The target is a DUF4440 domain-containing protein from Alphaproteobacteria.

Target sequence: MDHSIEDIIRALENRRIAALVSADLAVLDSLLADDLVHVHGTGKIDDKEEYLRGVAGKYKFHAIQRGDLNIRVFGDLAIVTGRLSQTVSLQGNDRLIDVDAIVTQTWIRDKDDWKQNTCHTGAIST

Starting antibody Fv, numbered sequentially along each chain: VH: QVQLVQSGAEVKKPGASVKVSCKAFGYTSDRTTVHWVRQAPGQGLEWVGWIFPRIDITNYAQKFQGRVTMTRDTSISTAYMELSRLRSDDTAVYYCARFIVKPIIQVIWGQGTMVTVSS VL: DIQMTQSPSSVSASVGDRVTIACRASESVGSFLNWYQQRPGKAPQLLIYAASTLMSGVPSRFSGSGSGTDFTLTINSLQPEDFATYYCQQYFGLTTTFGGGTKLEIK

This is the structural model for those sequences.
């Protein structure tokens, strides 16, 4: 079985979206760099702690799906671009919000681990 | 080998509080979620809540909101669950459990702490 | 909180039988469902996570299936060591809920 760096990054992204849907903070903490910059589709910018607190207390991710991922590897850096579709709600509110976006991410290799250090959500208007 | 060791059995009167400890050996305790699960004698498993120690985030089952507090001391790799205003139907074995995702997925349970609430 | 209903509450079966245990969620939990085995006097042990993925070391006679609201644990060719209580657990989102349990007794 071939284990290219691209395959590793795809597997990590799949783990990240599963952890968001299950609100698994331990998995998210292991996948995200301590210097994370997360840009939401609204333009709100979170650091790692703000992002994890949002997952824990503000947002419920009902479903997340990625389209085809373009993955470019430059040594210890991987740049990922691809479509994201997700359905979220705010805690305590039953209204569903559909988000359709192009997302650009960076993953940085530290020893044997890859961690996401940037995620930029470019919302798509309809 | 990763191991969770809980504090010993406790006997309490109604209206009192109990604080159960869960100490981790063999890994960094602040990066795994600690779940608390209880089991009354002859009954099923009941989730009480969880704490994520690194940034001190908690979530509790609705039944326990206002009566349970989960805390941690990361310097000694220990999580705590305190249940207040005890009543007889709080009599149960209280377990801590940790989900470990590296190198492989595991769920590690403490040995359980019997809490008996009686007059 | 999402309600988990487990059936049957108990079952008696013979060694070699196939046993099926059902678990139903009050709303969709996707595939975020675990199965546990608990022997008397012991803490539970994780058998299956993500509805269908067996833990390392779990015999292949155990299998899990389902998604959404309806889930099944199947034990093919029941062995004497399978005498235990089985619990499902949903972990969709911030809270988790166990089913009521199924006690498996060997005739």

All structures and binding outcomes here are computed predictions, with no affinity measurements behind them.

## Variant 1: VH I55→G

In the starting design, our first template, VH I55 in CDR-H2 lies against target E49 and L52 and makes a backbone hydrogen bond to target R53. Substituting glycine is predicted to weaken binding. The variant cannot be placed reliably on the target, so its contacts are unknown, but lost side-chain packing and a looser backbone are plausible causes. Isoleucine stays.

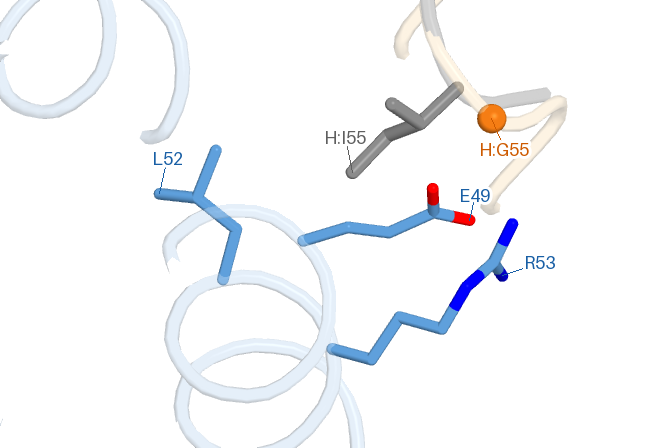
VH I55→G laid onto the template's pose, with the old side chain in gray, the new residue in orange and target E49, L52 and R53 in blue. In every panel, a dashed line is a polar contact in that particular model; the text follows the consensus of the predictions, so the two can differ.

## Variant 2: VL F92→L

VL F92 in CDR-L3 touches target V21 and K60. With leucine, the modelled interaction gets stronger, and this variant becomes the template.

Leucine keeps only the contact with target V21, and VL G93 loses its backbone hydrogen bond to that residue. Over in CDR-H3, VH V101 now reaches target A26, while VH K102 meets target S30 and hydrogen-bonds to its backbone. The smaller side chain may let the whole Fv settle differently.

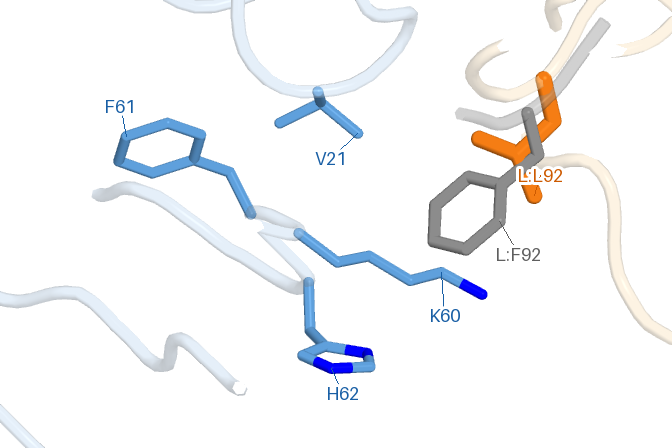
VL F92→L with target V21, K60, F61 and H62.

## Variant 3: VH F99→R

VH F99 in CDR-H3 has no consistent contact with the target. Arginine leaves predicted binding about the same and is not kept. It does form a salt bridge with target D24, but stripping water from two charges can cost as much as pairing them returns, which may be the case here.

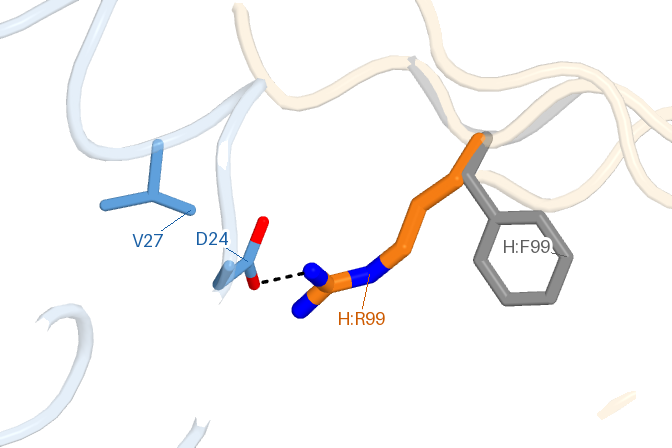
VH F99→R with target D24 and V27.

## Variant 4: VL L94→I

VL L94 in CDR-L3 rests on target A23 and A56. Its isomer brings no appreciable predicted change, so leucine remains. Isoleucine covers the same alanines, and the hydrogen bond from VL G93 to target V21 returns. This nonpolar patch seems indifferent to where the side chain branches.

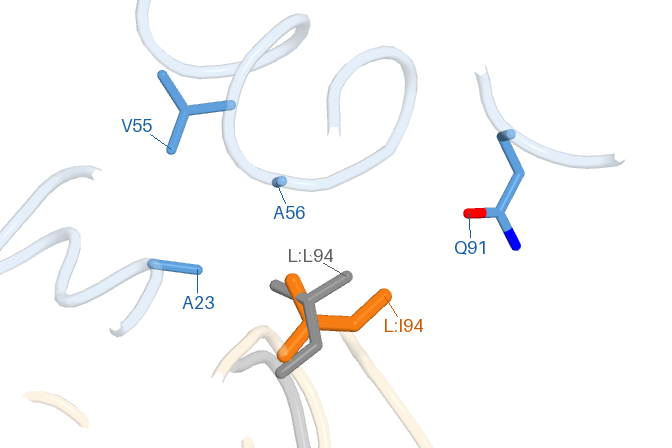
VL L94→I with target A23, V55, A56 and Q91.

## Variant 5: VH F52→N

The ring of VH F52 in CDR-H2 lies across target L25, A26 and D29. Asparagine produces a large predicted loss and is not adopted. No dependable binding pose emerges. A small polar amide is probably a poor replacement for a broad hydrophobic face against this target helix.

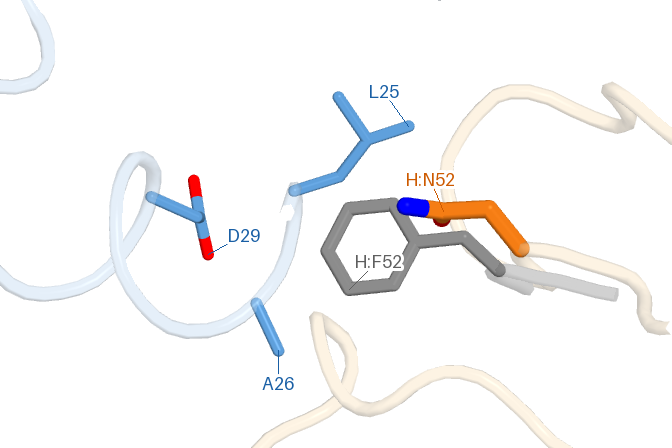
VH F52→N laid onto the template's pose, with target L25, A26 and D29.

## Variant 6: VH R31→N

In the template, VH R31 in CDR-H1 leans on target D29 and forms salt bridges with target D29 and D34, while sitting near the like charges of target K48 and K115. With asparagine, the modelled interaction is essentially unchanged, and arginine stays.

Asparagine only grazes target A26, D29 and S30. Relief from repulsion may offset the lost salt bridges, so a charge is best judged by all its neighbours.

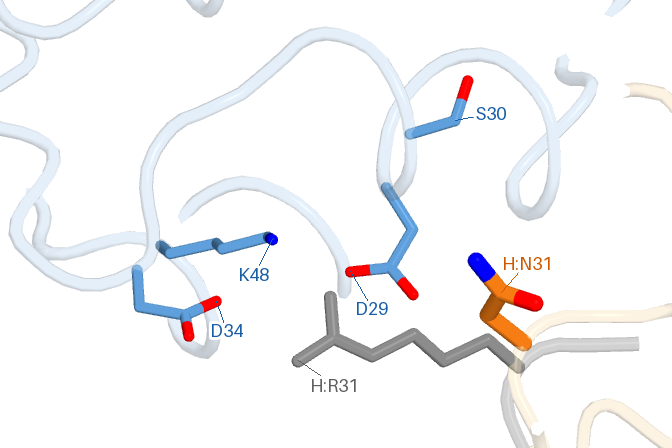
VH R31→N with target D29, S30, D34 and K48.

## Variant 7: VH I55→L

VH I55 now contacts target E49, L52 and R53, with its backbone hydrogen bond to R53 intact. Leucine is predicted to strengthen binding and joins VL L92 in the template.

It retains that bond and the packing against target E49 and L52, and VL G93 regains its bond to target V21. The contacts do not clearly explain the gain, since the VL G93 bond also returns in variant 4 without benefit. Leucine's shape may simply fit better.

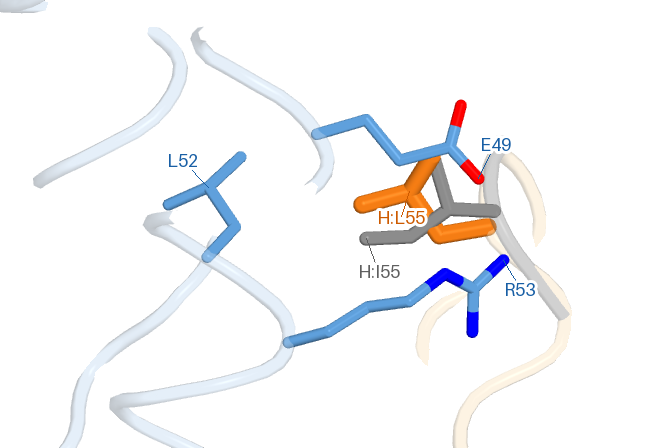
VH I55→L with target E49, L52 and R53.

## Variant 8: VL L94→F

Here an aromatic ring replaces the leucine over target A23 and A56. Predicted binding holds roughly level, and the template is unchanged. Phenylalanine keeps both contacts and extends to target G57 and K60. There is apparently room for bulk, but covering the alanines may supply most of what this position offers.

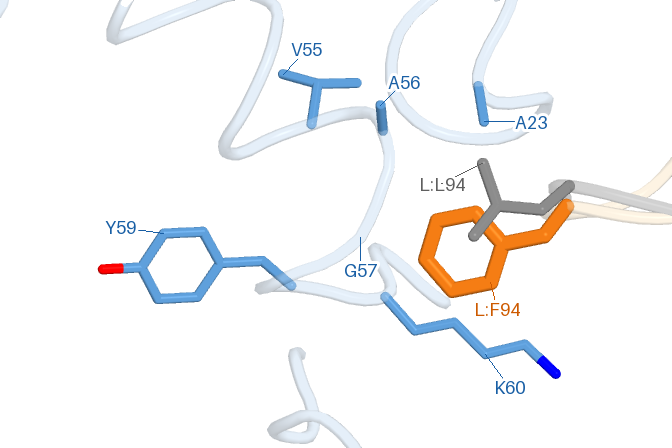
VL L94→F with target A23, A56, G57, K60 and nearby residues.

## Variant 9: VL F32→L

VL F32 in CDR-L1 spans target A18, V21 and S22. The modelled interaction gets weaker with leucine, so phenylalanine is retained. Leucine still meets target V21 and S22 but misses A18, suggesting that this stretch of helix needs the ring's reach as well as its hydrophobicity.

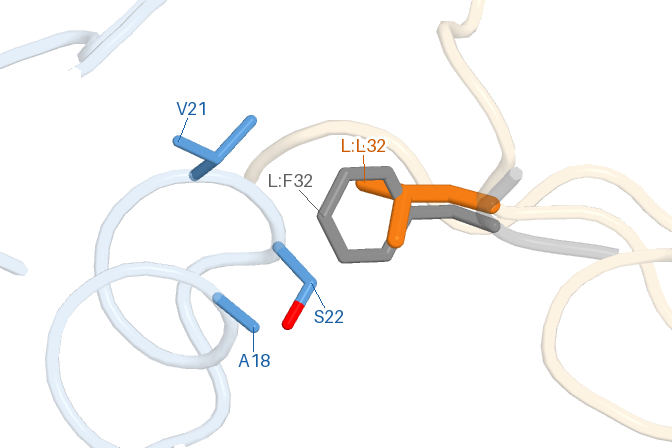
VL F32→L with target A18, V21 and S22.

## Variant 10: VH R54→Y

VH R54 in CDR-H2 forms a salt bridge with target D29, close to the positive charge of target K48. Tyrosine gives a large predicted gain and is carried into the template.

The new side chain only brushes target D29. VL G93 loses its backbone bond to target V21 and, in this template, bonds to target S22. New packing does not account for so large an effect. A plausible reading is that removing a positive charge eases repulsion near target K48, while VH R31 remains to pair with target D29.

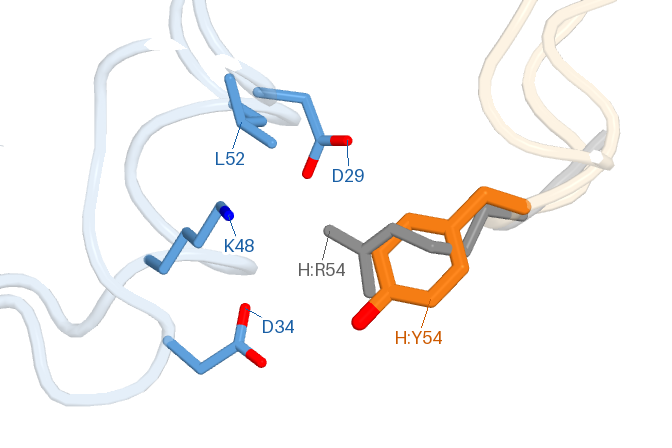
VH R54→Y with target D29, D34, K48 and L52.

## Variant 11: VL F32→S

This substitution puts a small polar residue in place of the ring covering target A18, V21 and S22. The result is a predicted loss, and the template stands. Serine makes only a glancing contact with target S22, and the VL G93 backbone bond moves from target S22 to V21. Uncovering the nonpolar patch is the likely cost.

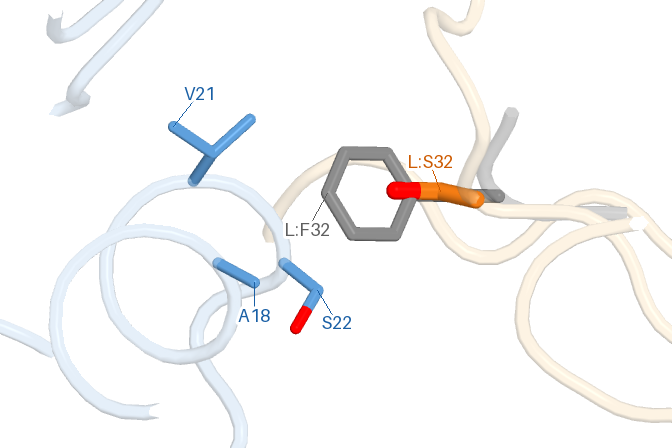
VL F32→S with target A18, V21 and S22.

## Variant 12: VL F32→V

Valine offers a short, branched alternative to the same ring on target A18, V21 and S22. It too is predicted to weaken binding and is set aside. It scarcely reaches target V21 and S22, and VL G93 again switches its bond to target V21. Taken together, leucine, serine and valine suggest that this site needs a broad side chain.

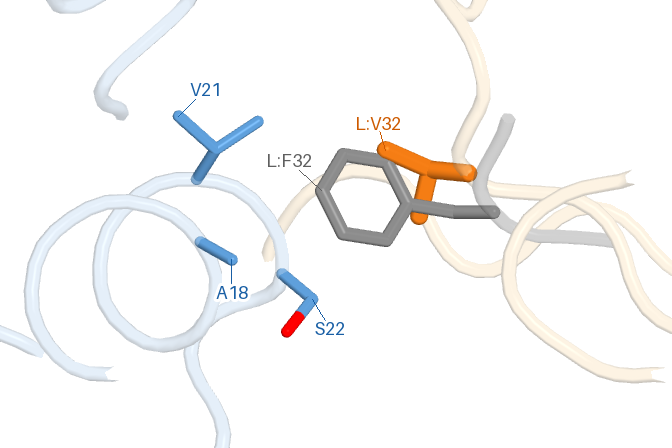
VL F32→V with target A18, V21 and S22.

## Variant 13: VL L94→V

This substitution shortens the side chain resting on target A23 and A56. The modelled interaction is about as strong as before, so leucine stays. Valine still touches both alanines, which appears sufficient. The VL G93 bond shifts from target S22 to V21 here too, making that shift an unlikely explanation for the losses at VL 32.

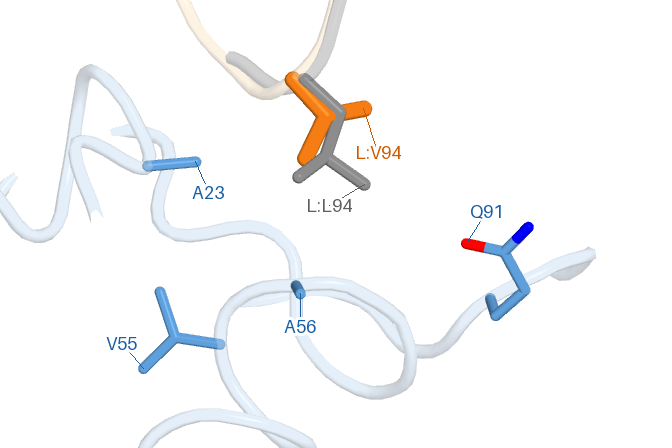
VL L94→V with target A23, V55, A56 and Q91.

## Variant 14: VL L94→D

Aspartate brings a negative charge to where leucine meets target A23 and A56. The modelled interaction gets much weaker, and the substitution is dropped. There is no trustworthy pose to inspect. Because isoleucine, phenylalanine and valine are all tolerated, the likely problem is burying a carboxylate against methyl groups that cannot replace its bonds to water.

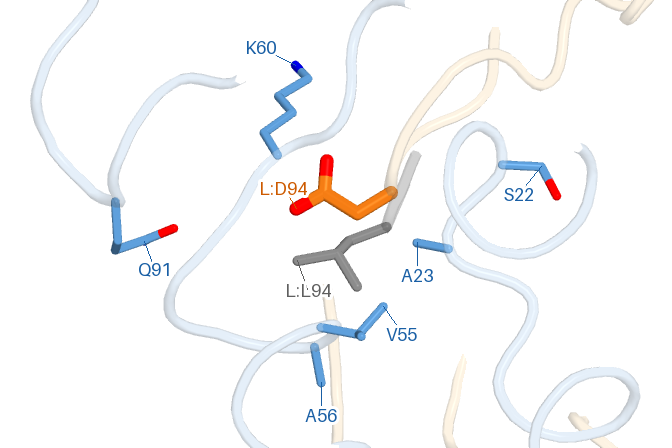
VL L94→D with target S22, A23, V55, A56, K60 and Q91.

## Variant 15: VH R31→G

VH R31 still lies against target D29 and pairs with target D29 and D34, near target K48. Removing its side chain causes a large predicted loss, so arginine is kept. Glycine makes only faint contact with target A26 and D29, and VH K102 is no longer close to target K115.

Lost salt bridges alone cannot explain this, since asparagine gives them up harmlessly in variant 6. That template, however, still has VH R54 available to pair with target D29. VH R31 may matter more once that arginine is gone, or glycine may loosen the loop; these variants do not separate the two explanations.

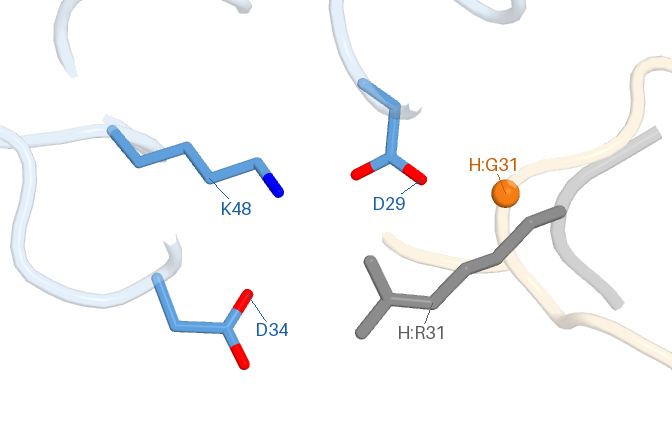
VH R31→G with target D29, D34 and K48.

## What the predictions favor

The best design is variant 10, which combines VH R54→Y / VH I55→L / VL F92→L and is predicted to bind much more strongly than the starting Fv.

Its sequence: VH: QVQLVQSGAEVKKPGASVKVSCKAFGYTSDRTTVHWVRQAPGQGLEWVGWIFPYLDITNYAQKFQGRVTMTRDTSISTAYMELSRLRSDDTAVYYCARFIVKPIIQVIWGQGTMVTVSS VL: DIQMTQSPSSVSASVGDRVTIACRASESVGSFLNWYQQRPGKAPQLLIYAASTLMSGVPSRFSGSGSGTDFTLTINSLQPEDFATYYCQQYLGLTTTFGGGTKLEIK

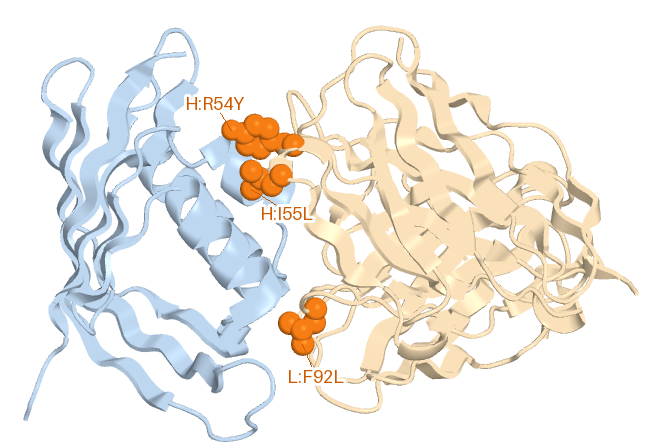
The whole final complex, with the target in pale blue, the binder in pale orange and the side chains that differ from the start as orange spheres.

The predictions favor hydrophobic coverage of the target's helices. Phenylalanine is preferred at VH 52, over target L25 and A26, and at VL 32, over target A18, V21 and S22. Leucine is the best residue tried at VH 55, against target E49 and L52, and at VL 92, against target V21. VL 94 accepts nonpolar side chains of several sizes. VH W50, I57, V101 and K102 and VL Y91 and G93 also contact the target, but their preferences are untested.

Around target D29, D34 and K48, the favored arrangement is arginine at VH 31 with neutral tyrosine at VH 54. An added salt bridge at VH 99 or extra bulk at VL 94 brings no predicted gain. The substitutions to avoid, by these predictions, are smaller residues in place of the rings at VH 52 and VL 32, aspartate at VL 94, and glycine at VH 31 or VH 55.